User: The target is a DUF4286 family protein from the Bacteroidota/Chlorobiota group.

Target sequence: MIYYYVQISVNTAVQTDWIQWMMETHIPDVVATGHFKNCYFQQVIDPQPTNEKVEFLVVYECDSVETLRKYRENDAPKLMAEHEKKFGGTFEAKRFVGAPLKIPEGKVRF

Starting minibinder: DRRRRRFSPEEFVERFRRMRKRVRRKLKARGLSDSEIRRKIRQFLRMYVNFFFRNNPDISPEDYEAAIREMRSDR

Modelled complex:
Amino acid sequence: MIYYYVQISVNTAVQTDWIQWMMETHIPDVVATGHFKNCYFQQVIDPQPTNEKVEFLVVYECDSVETLRKYRENDAPKLMAEHEKKFGGTFEAKRFVGAPLKIPEGKVRF
Amino acid sequence: DRRRRRFSPEEFVERFRRMRKRVRRKLKARGLSDSEIRRKIRQFLRMYVNFFFRNNPDISPEDYEAAIREMRSDR
């Protein structure tokens, strides 16, 4: 299991329209690619929102790095373009991938 | 006022059904089995229901219980 994180900073002025679009269109369309087992959509509450920006975190669960690579190559460009077309200039996104911790030596010492 | 609450129980079910139909169609086209599609829809339904009540704190979940049960049984 690996985790695909999208941290999104959204202009406060558009956050309501953006959240609704995310819940009803964008996240469903990402799920509809079939690559992800689950997703979470959260607002970052600490640090708190400013008058200008609100921070969100979307997390997608994926079976493997290979599955995520296929998503990023085959589906992500169109989905990211749709996001930019509708909300470009009002959000910024940072992406990173996490894996469960693995001990290189194969055992833990106390 | 355009910002008045527009989500009656019937509107809530209708919006979810439209979204589910779109997602199901796309997943079928990608070759997912019916059981895989039902699993993904169930997981998404939980997220959508939580989002709805969190953003509408003045409504009682009891008023929507029948609608939620219907959506879960339809899978």
């Amino acid at each position: 299991m690996i985790y695909y994180y999208v941290q999104i900073s959204v202009n406060t002025a558009v956050q309501t329209d953006w959240i609704q679009w995310m819940m009803e269109t964008h996240i469903p369309d990402v799920v509809a690619t079939g690559h992800f087992k689950n997703c979470y959509f959260q607002q970052v509450i600490d640090p708190q929102p400013t008058n200008e920006k609100v921070e969100f975190l979307v997390v997608y669960e994926c079976d493997s790095v290979e599955t995520l690579r296929k998503y990023r190559e085959n589906d992500a460009p169109k989905l990211m373009a749709e996001h930019e077309k509708k909300f470009g200039g009002t959000f910024e996104a940072k992406r990173f991938v996490g894996a469960p911790l693995k001990i290189p030596e194969g055992k833990v010492r106390f | 006022d355009r910002r008045r609450r527009r989500f009656s129980p019937e509107e809530f079910v209708e919006r979810f059904r439209r979204m589910r139909k779109r997602v199901r169609r796309k997943l079928k086209a990608r070759g997912l089995s019916d059981s895989e599609i039902r699993r993904k829809i169930r997981q998404f339904l939980r997220m959508y229901v939580n989002f709805f009540f969190r953003n509408n704190p003045d409504i009682s979940p009891e008023d929507y219980e029948a609608a939620i049960r219907e959506m879960r049984s339809d899978r």

All structures and binding outcomes here are computed, and none comes from an experiment.

Tell me whether K26Y affects how the binder binds the target.

Expert: It seems to: predicted binding weakens sharply. K26, in the binder's first helix, forms a salt bridge with target D29 and rests against target A32. Tyrosine cannot supply that charge, which may explain the loss, but the variant has no reliable pose to inspect.

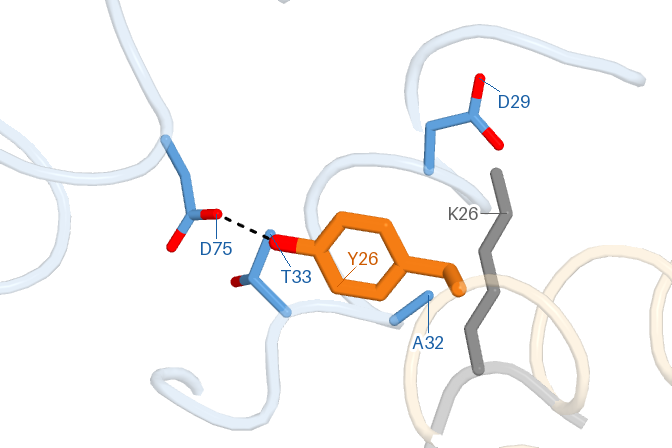
K26Y near target D29, A32, T33 and D75, with the old side chain gray, the new one orange and target residues blue. Only one of the repeated predictions is pictured each time, with dashes for its possible hydrogen bonds; only those that persist from model to model count as bonds in the text.

User: With K40R, does the binder become less sticky toward the target?

Expert: No, it is predicted to become stickier. In the second helix, K40 touches target G34 and hydrogen-bonds to the backbone of F36. Arginine bonds to both backbones and lies against target K37, so its extra donors probably suit this loop. This variant becomes the template for further mutations.

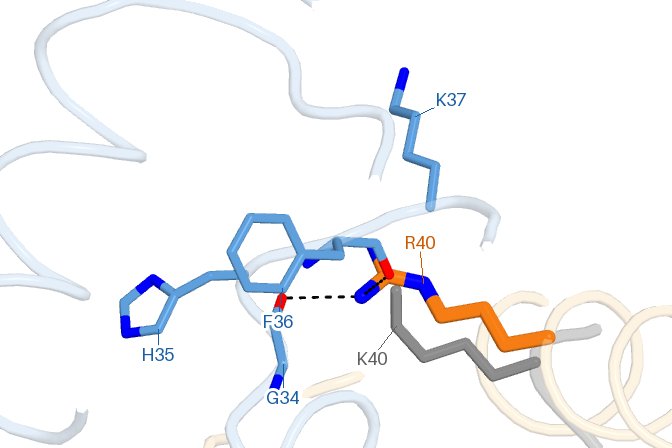
K40R beside target G34, H35, F36 and K37.

User: In what direction, if any, would R40A+D58G move binding?

Expert: Steeply downward, in the prediction. Alanine gives up both backbone hydrogen bonds and only grazes target V31, while binder Y48 loses its bond to target E24. Binder loop position 58 has no lasting target contact either way. R40A is the likelier cause, though the pair leaves that unsettled.

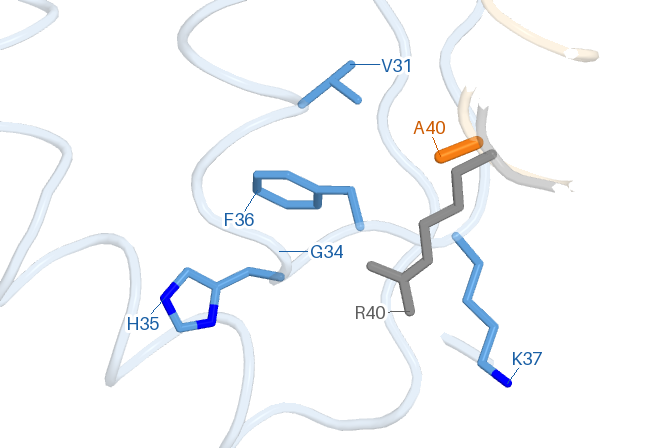
R40A with target V31 and G34 through K37.

User: Is Q43A+F51Y deleterious to binding?

Expert: No, it is predicted to be advantageous. Both lie in the second helix. Y51 keeps phenylalanine's packing against target I19 and M23 and adds a hydrogen bond to E24, while binder Y48 loses its own. A43 largely withdraws from target N38, and binder R46 gains bonds to N38 and the C39 backbone. Either mutation could contribute, and both enter the template.

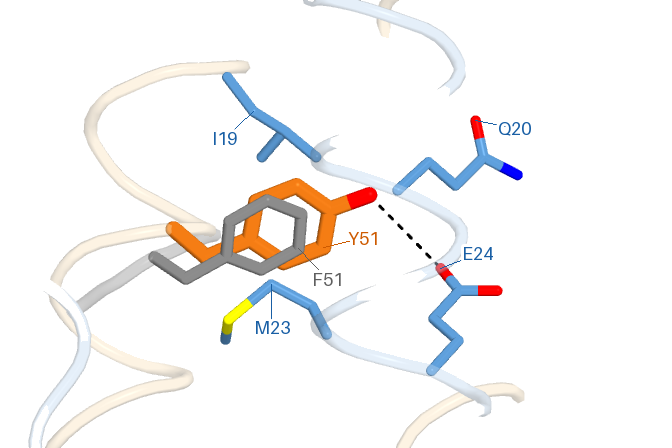
F51Y among target I19, Q20, M23 and E24.

User: How would binding shift if the binder took on V23H+R30N?

Expert: It would likely weaken a great deal. In the first helix, H23 keeps valine's contacts with target P28 and A32 and adds a bond to the P28 backbone. N30 bonds to the A32 backbone but loses arginine's hold on target T33 and its salt bridge with D75. That loss or crowding by histidine could be responsible.

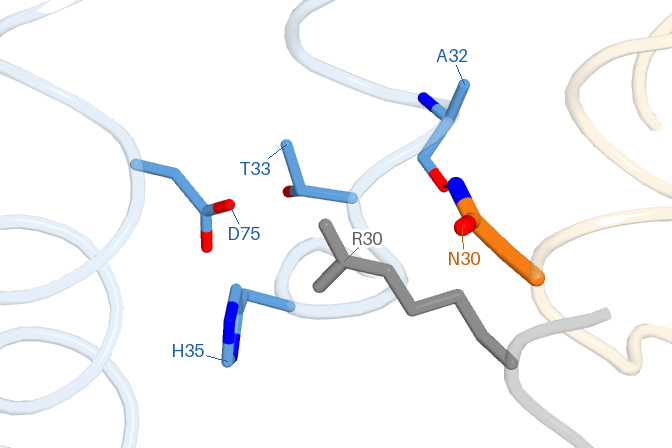
R30N near target A32, T33, H35 and D75.

User: Does Y48T+Y51F reduce binding?

Expert: Yes, it reduces modelled binding. T48 still touches target M23, with a much smaller side chain, and F51 stays against I19 and M23 but cannot hydrogen-bond to E24. Both are plausible costs that this variant cannot separate.

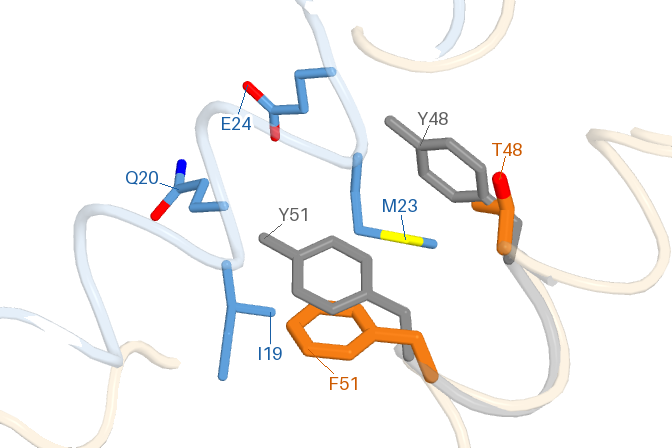
Y48T+Y51F facing target I19, Q20, M23 and E24.

User: Tell me whether R4P affects binding.

Expert: It doesn't appear to in the prediction. This loop position near the binder's N-terminus only brushes target T16 with either residue, so it probably contributes little. The template keeps R4.

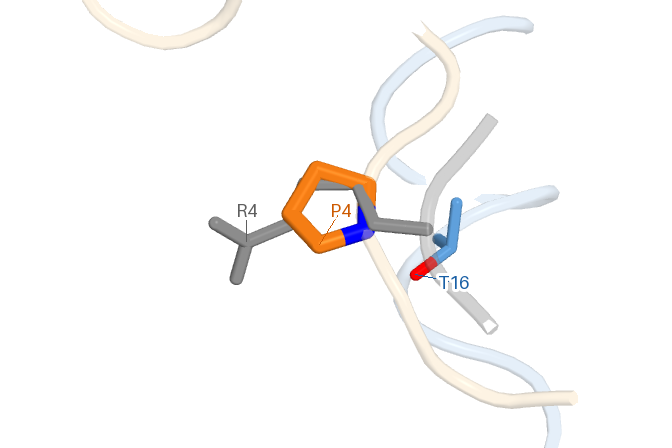
R4P next to target T16.

User: With R46L, does the binder become less sticky?

Expert: No, it is expected to be about equally sticky. Leucine drops the second helix's hydrogen bonds to target N38 and the C39 backbone, while binder R5 picks up target Q20 and A43 settles against N38. Either the lost bonds matter little or the new contacts offset them. R46 stays.

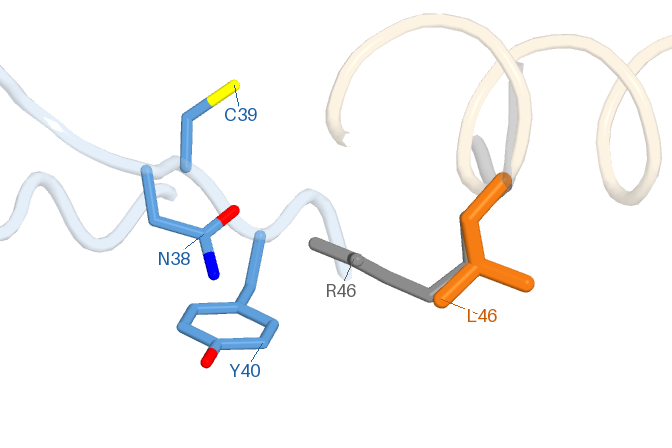
R46L alongside target N38, C39 and Y40.

User: Which way, if any, would L27D move binding?

Expert: Far downward, as modelled. L27, in the first helix, sits against target A32, which aspartate hardly reaches. The binder shifts, and its V23 comes away from target P28 and A32. A charged side chain probably suits this nonpolar patch poorly.

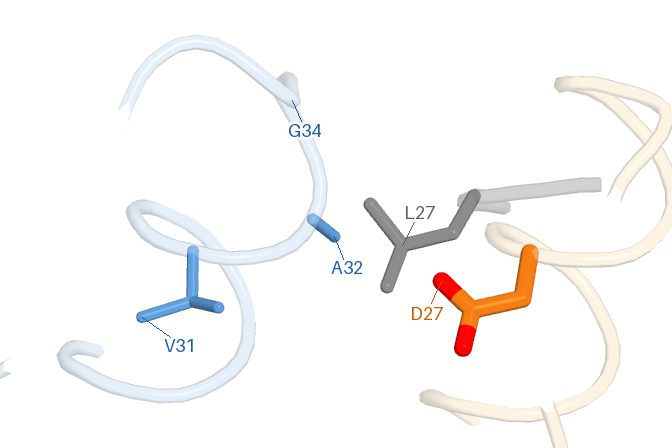
L27D near target V31, A32 and G34.

User: Is Y48L deleterious?

Expert: Yes, it is predicted to be. Leucine touches target M23 as tyrosine does, and binder R46 loses its bond to the target C39 backbone. The contacts don't clearly explain the drop, though a broad aromatic ring may cover methionine better.

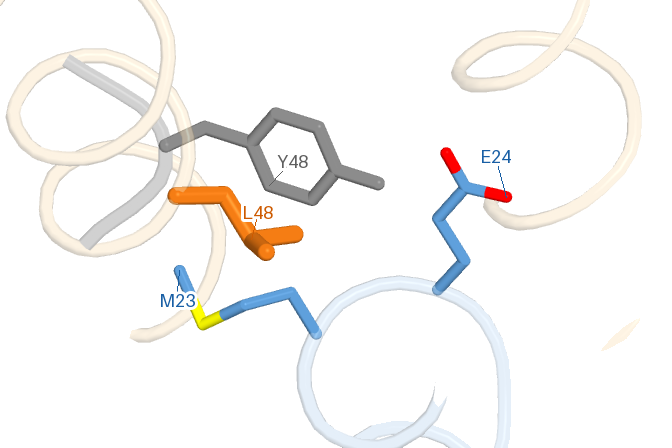
Y48L beside target M23 and E24.

User: How would binding shift with Y51F alone?

Expert: It would likely weaken. The ring still meets target I19 and M23, but the hydrogen bond to E24 goes with the hydroxyl. This isolates position 51 and suggests that tyrosine contributes to the predicted gain from Q43A+F51Y.

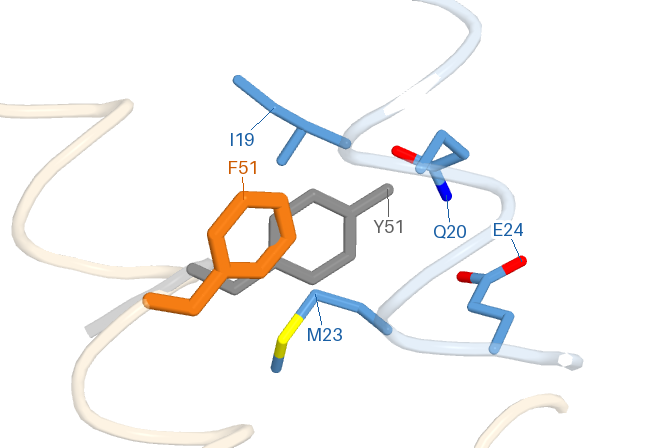
Y51F with target I19, Q20, M23 and E24.

User: Does R4P+R40Y reduce binding?

Expert: Yes, computed binding falls. P4 rests on target T16. Y40 on the binder spreads over target V31, G34, F36 and K37 but makes neither of arginine's backbone bonds. Since R4P alone is neutral, the cost probably arises at 40, where packing seems a poor substitute for hydrogen bonding.

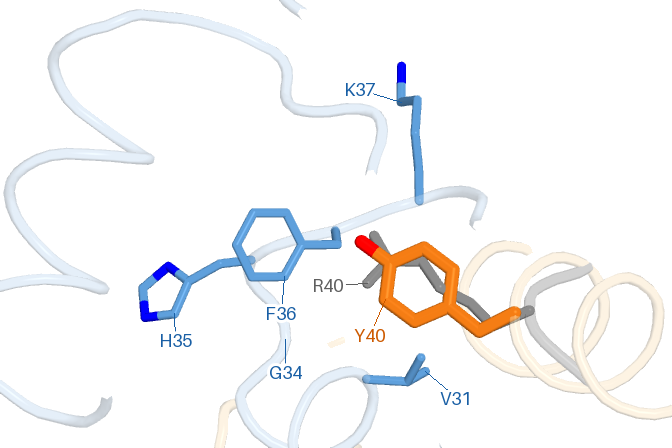
R40Y against target V31 and G34 through K37.

User: Tell me whether L27S+R54Q affects binding.

Expert: It seems to: predicted binding weakens. S27 scarcely reaches target A32, and binder V23 and K26 lose their contact with it too. Q54, in the second helix, gives up only glancing contacts with target Q15, I19 and Q43. The resemblance to L27D points toward serine, although it isn't tested alone.

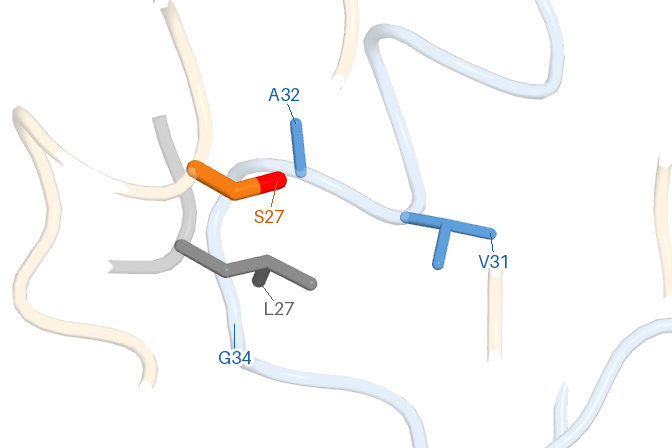
L27S near target V31, A32 and G34.

User: With R40Q, does the binder become less sticky?

Expert: No, it is predicted to be about as sticky. Glutamine touches target V31 and K37 and bonds to the backbone at F36 and K37, where arginine uses G34 and F36. Two backbone bonds thus seem to matter more than positive charge. The template retains R40.

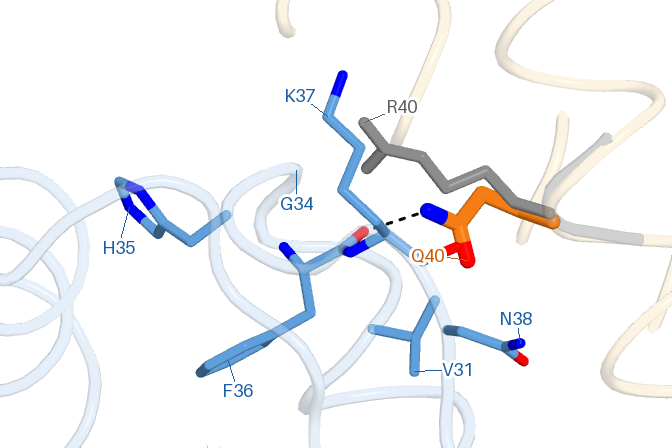
R40Q beside target V31 and G34 through N38.

User: In what direction, if any, would Y48K move binding?

Expert: Strongly downward, by prediction. Lysine gains a salt bridge with target E24 but abandons M23. Leucine keeps that contact and costs less, which suggests that covering the methionine is worth more here than pairing charges.

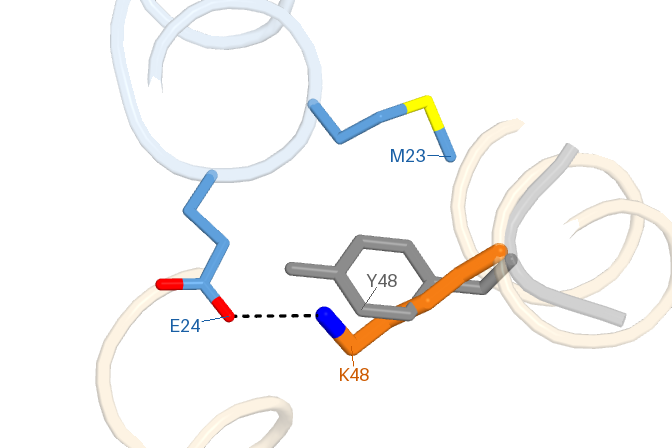
Y48K near target M23 and E24.

User: Is M47L deleterious?

Expert: No, it is predicted to be advantageous. In the second helix, leucine keeps methionine's contacts with target C39, Y40 and F41 and also reaches M23. Binder F44 gains M23 too, while losing target V31. The branched, less flexible side chain may fit better between the target's helix and strand. M47L joins the template.

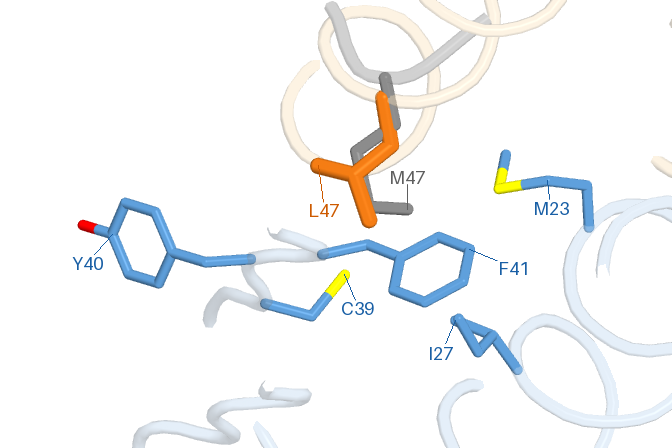
M47L among target M23, I27, C39, Y40 and F41.

User: Which design is best overall, and what does this target want from a binder?

Expert: The best carries K40R+Q43A+M47L+F51Y, with a confidently modelled interface and far better predicted binding than the start.

Final sequence: DRRRRRFSPEEFVERFRRMRKRVRRKLKARGLSDSEIRRRIRAFLRLYVNYFFRNNPDISPEDYEAAIREMRSDR

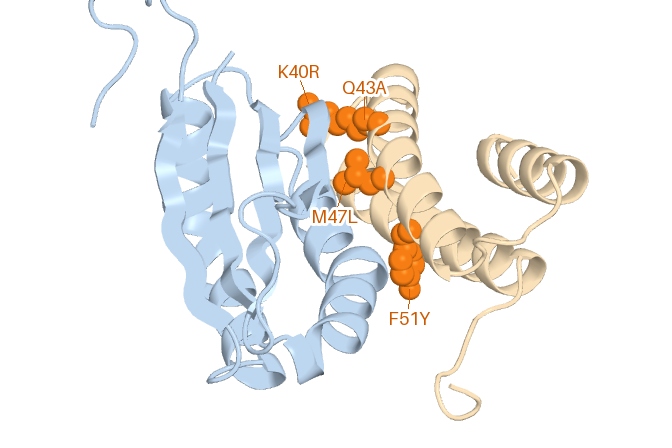
The final complex, with the target pale blue, the binder pale orange and side chains that differ from the start as orange spheres.

The predictions favor hydrophobic cover around target M23, supplied by binder F44, L47, Y48 and Y51. They prefer leucine to methionine at 47, tyrosine to leucine or lysine at 48, and a tyrosine at 51 that can hydrogen-bond to target E24. Binder position 40 does best with arginine or glutamine, each making two bonds to the target backbone between G34 and K37.

Along the first helix, the favored design sets nonpolar V23 and L27 against the target's P28 and A32 patch. Basic residues meet the surrounding acids: binder R15 with target E24, R22 and K26 with D29, and R30 with D75. Of these, only K26 is tested alone. Binder positions 4 and 46 tolerate the replacements tried.

The predictions argue against removing the charge at 26, putting a small polar or acidic residue at 27, giving up the backbone bonds at 40, and trading the packing at 48 for a salt bridge.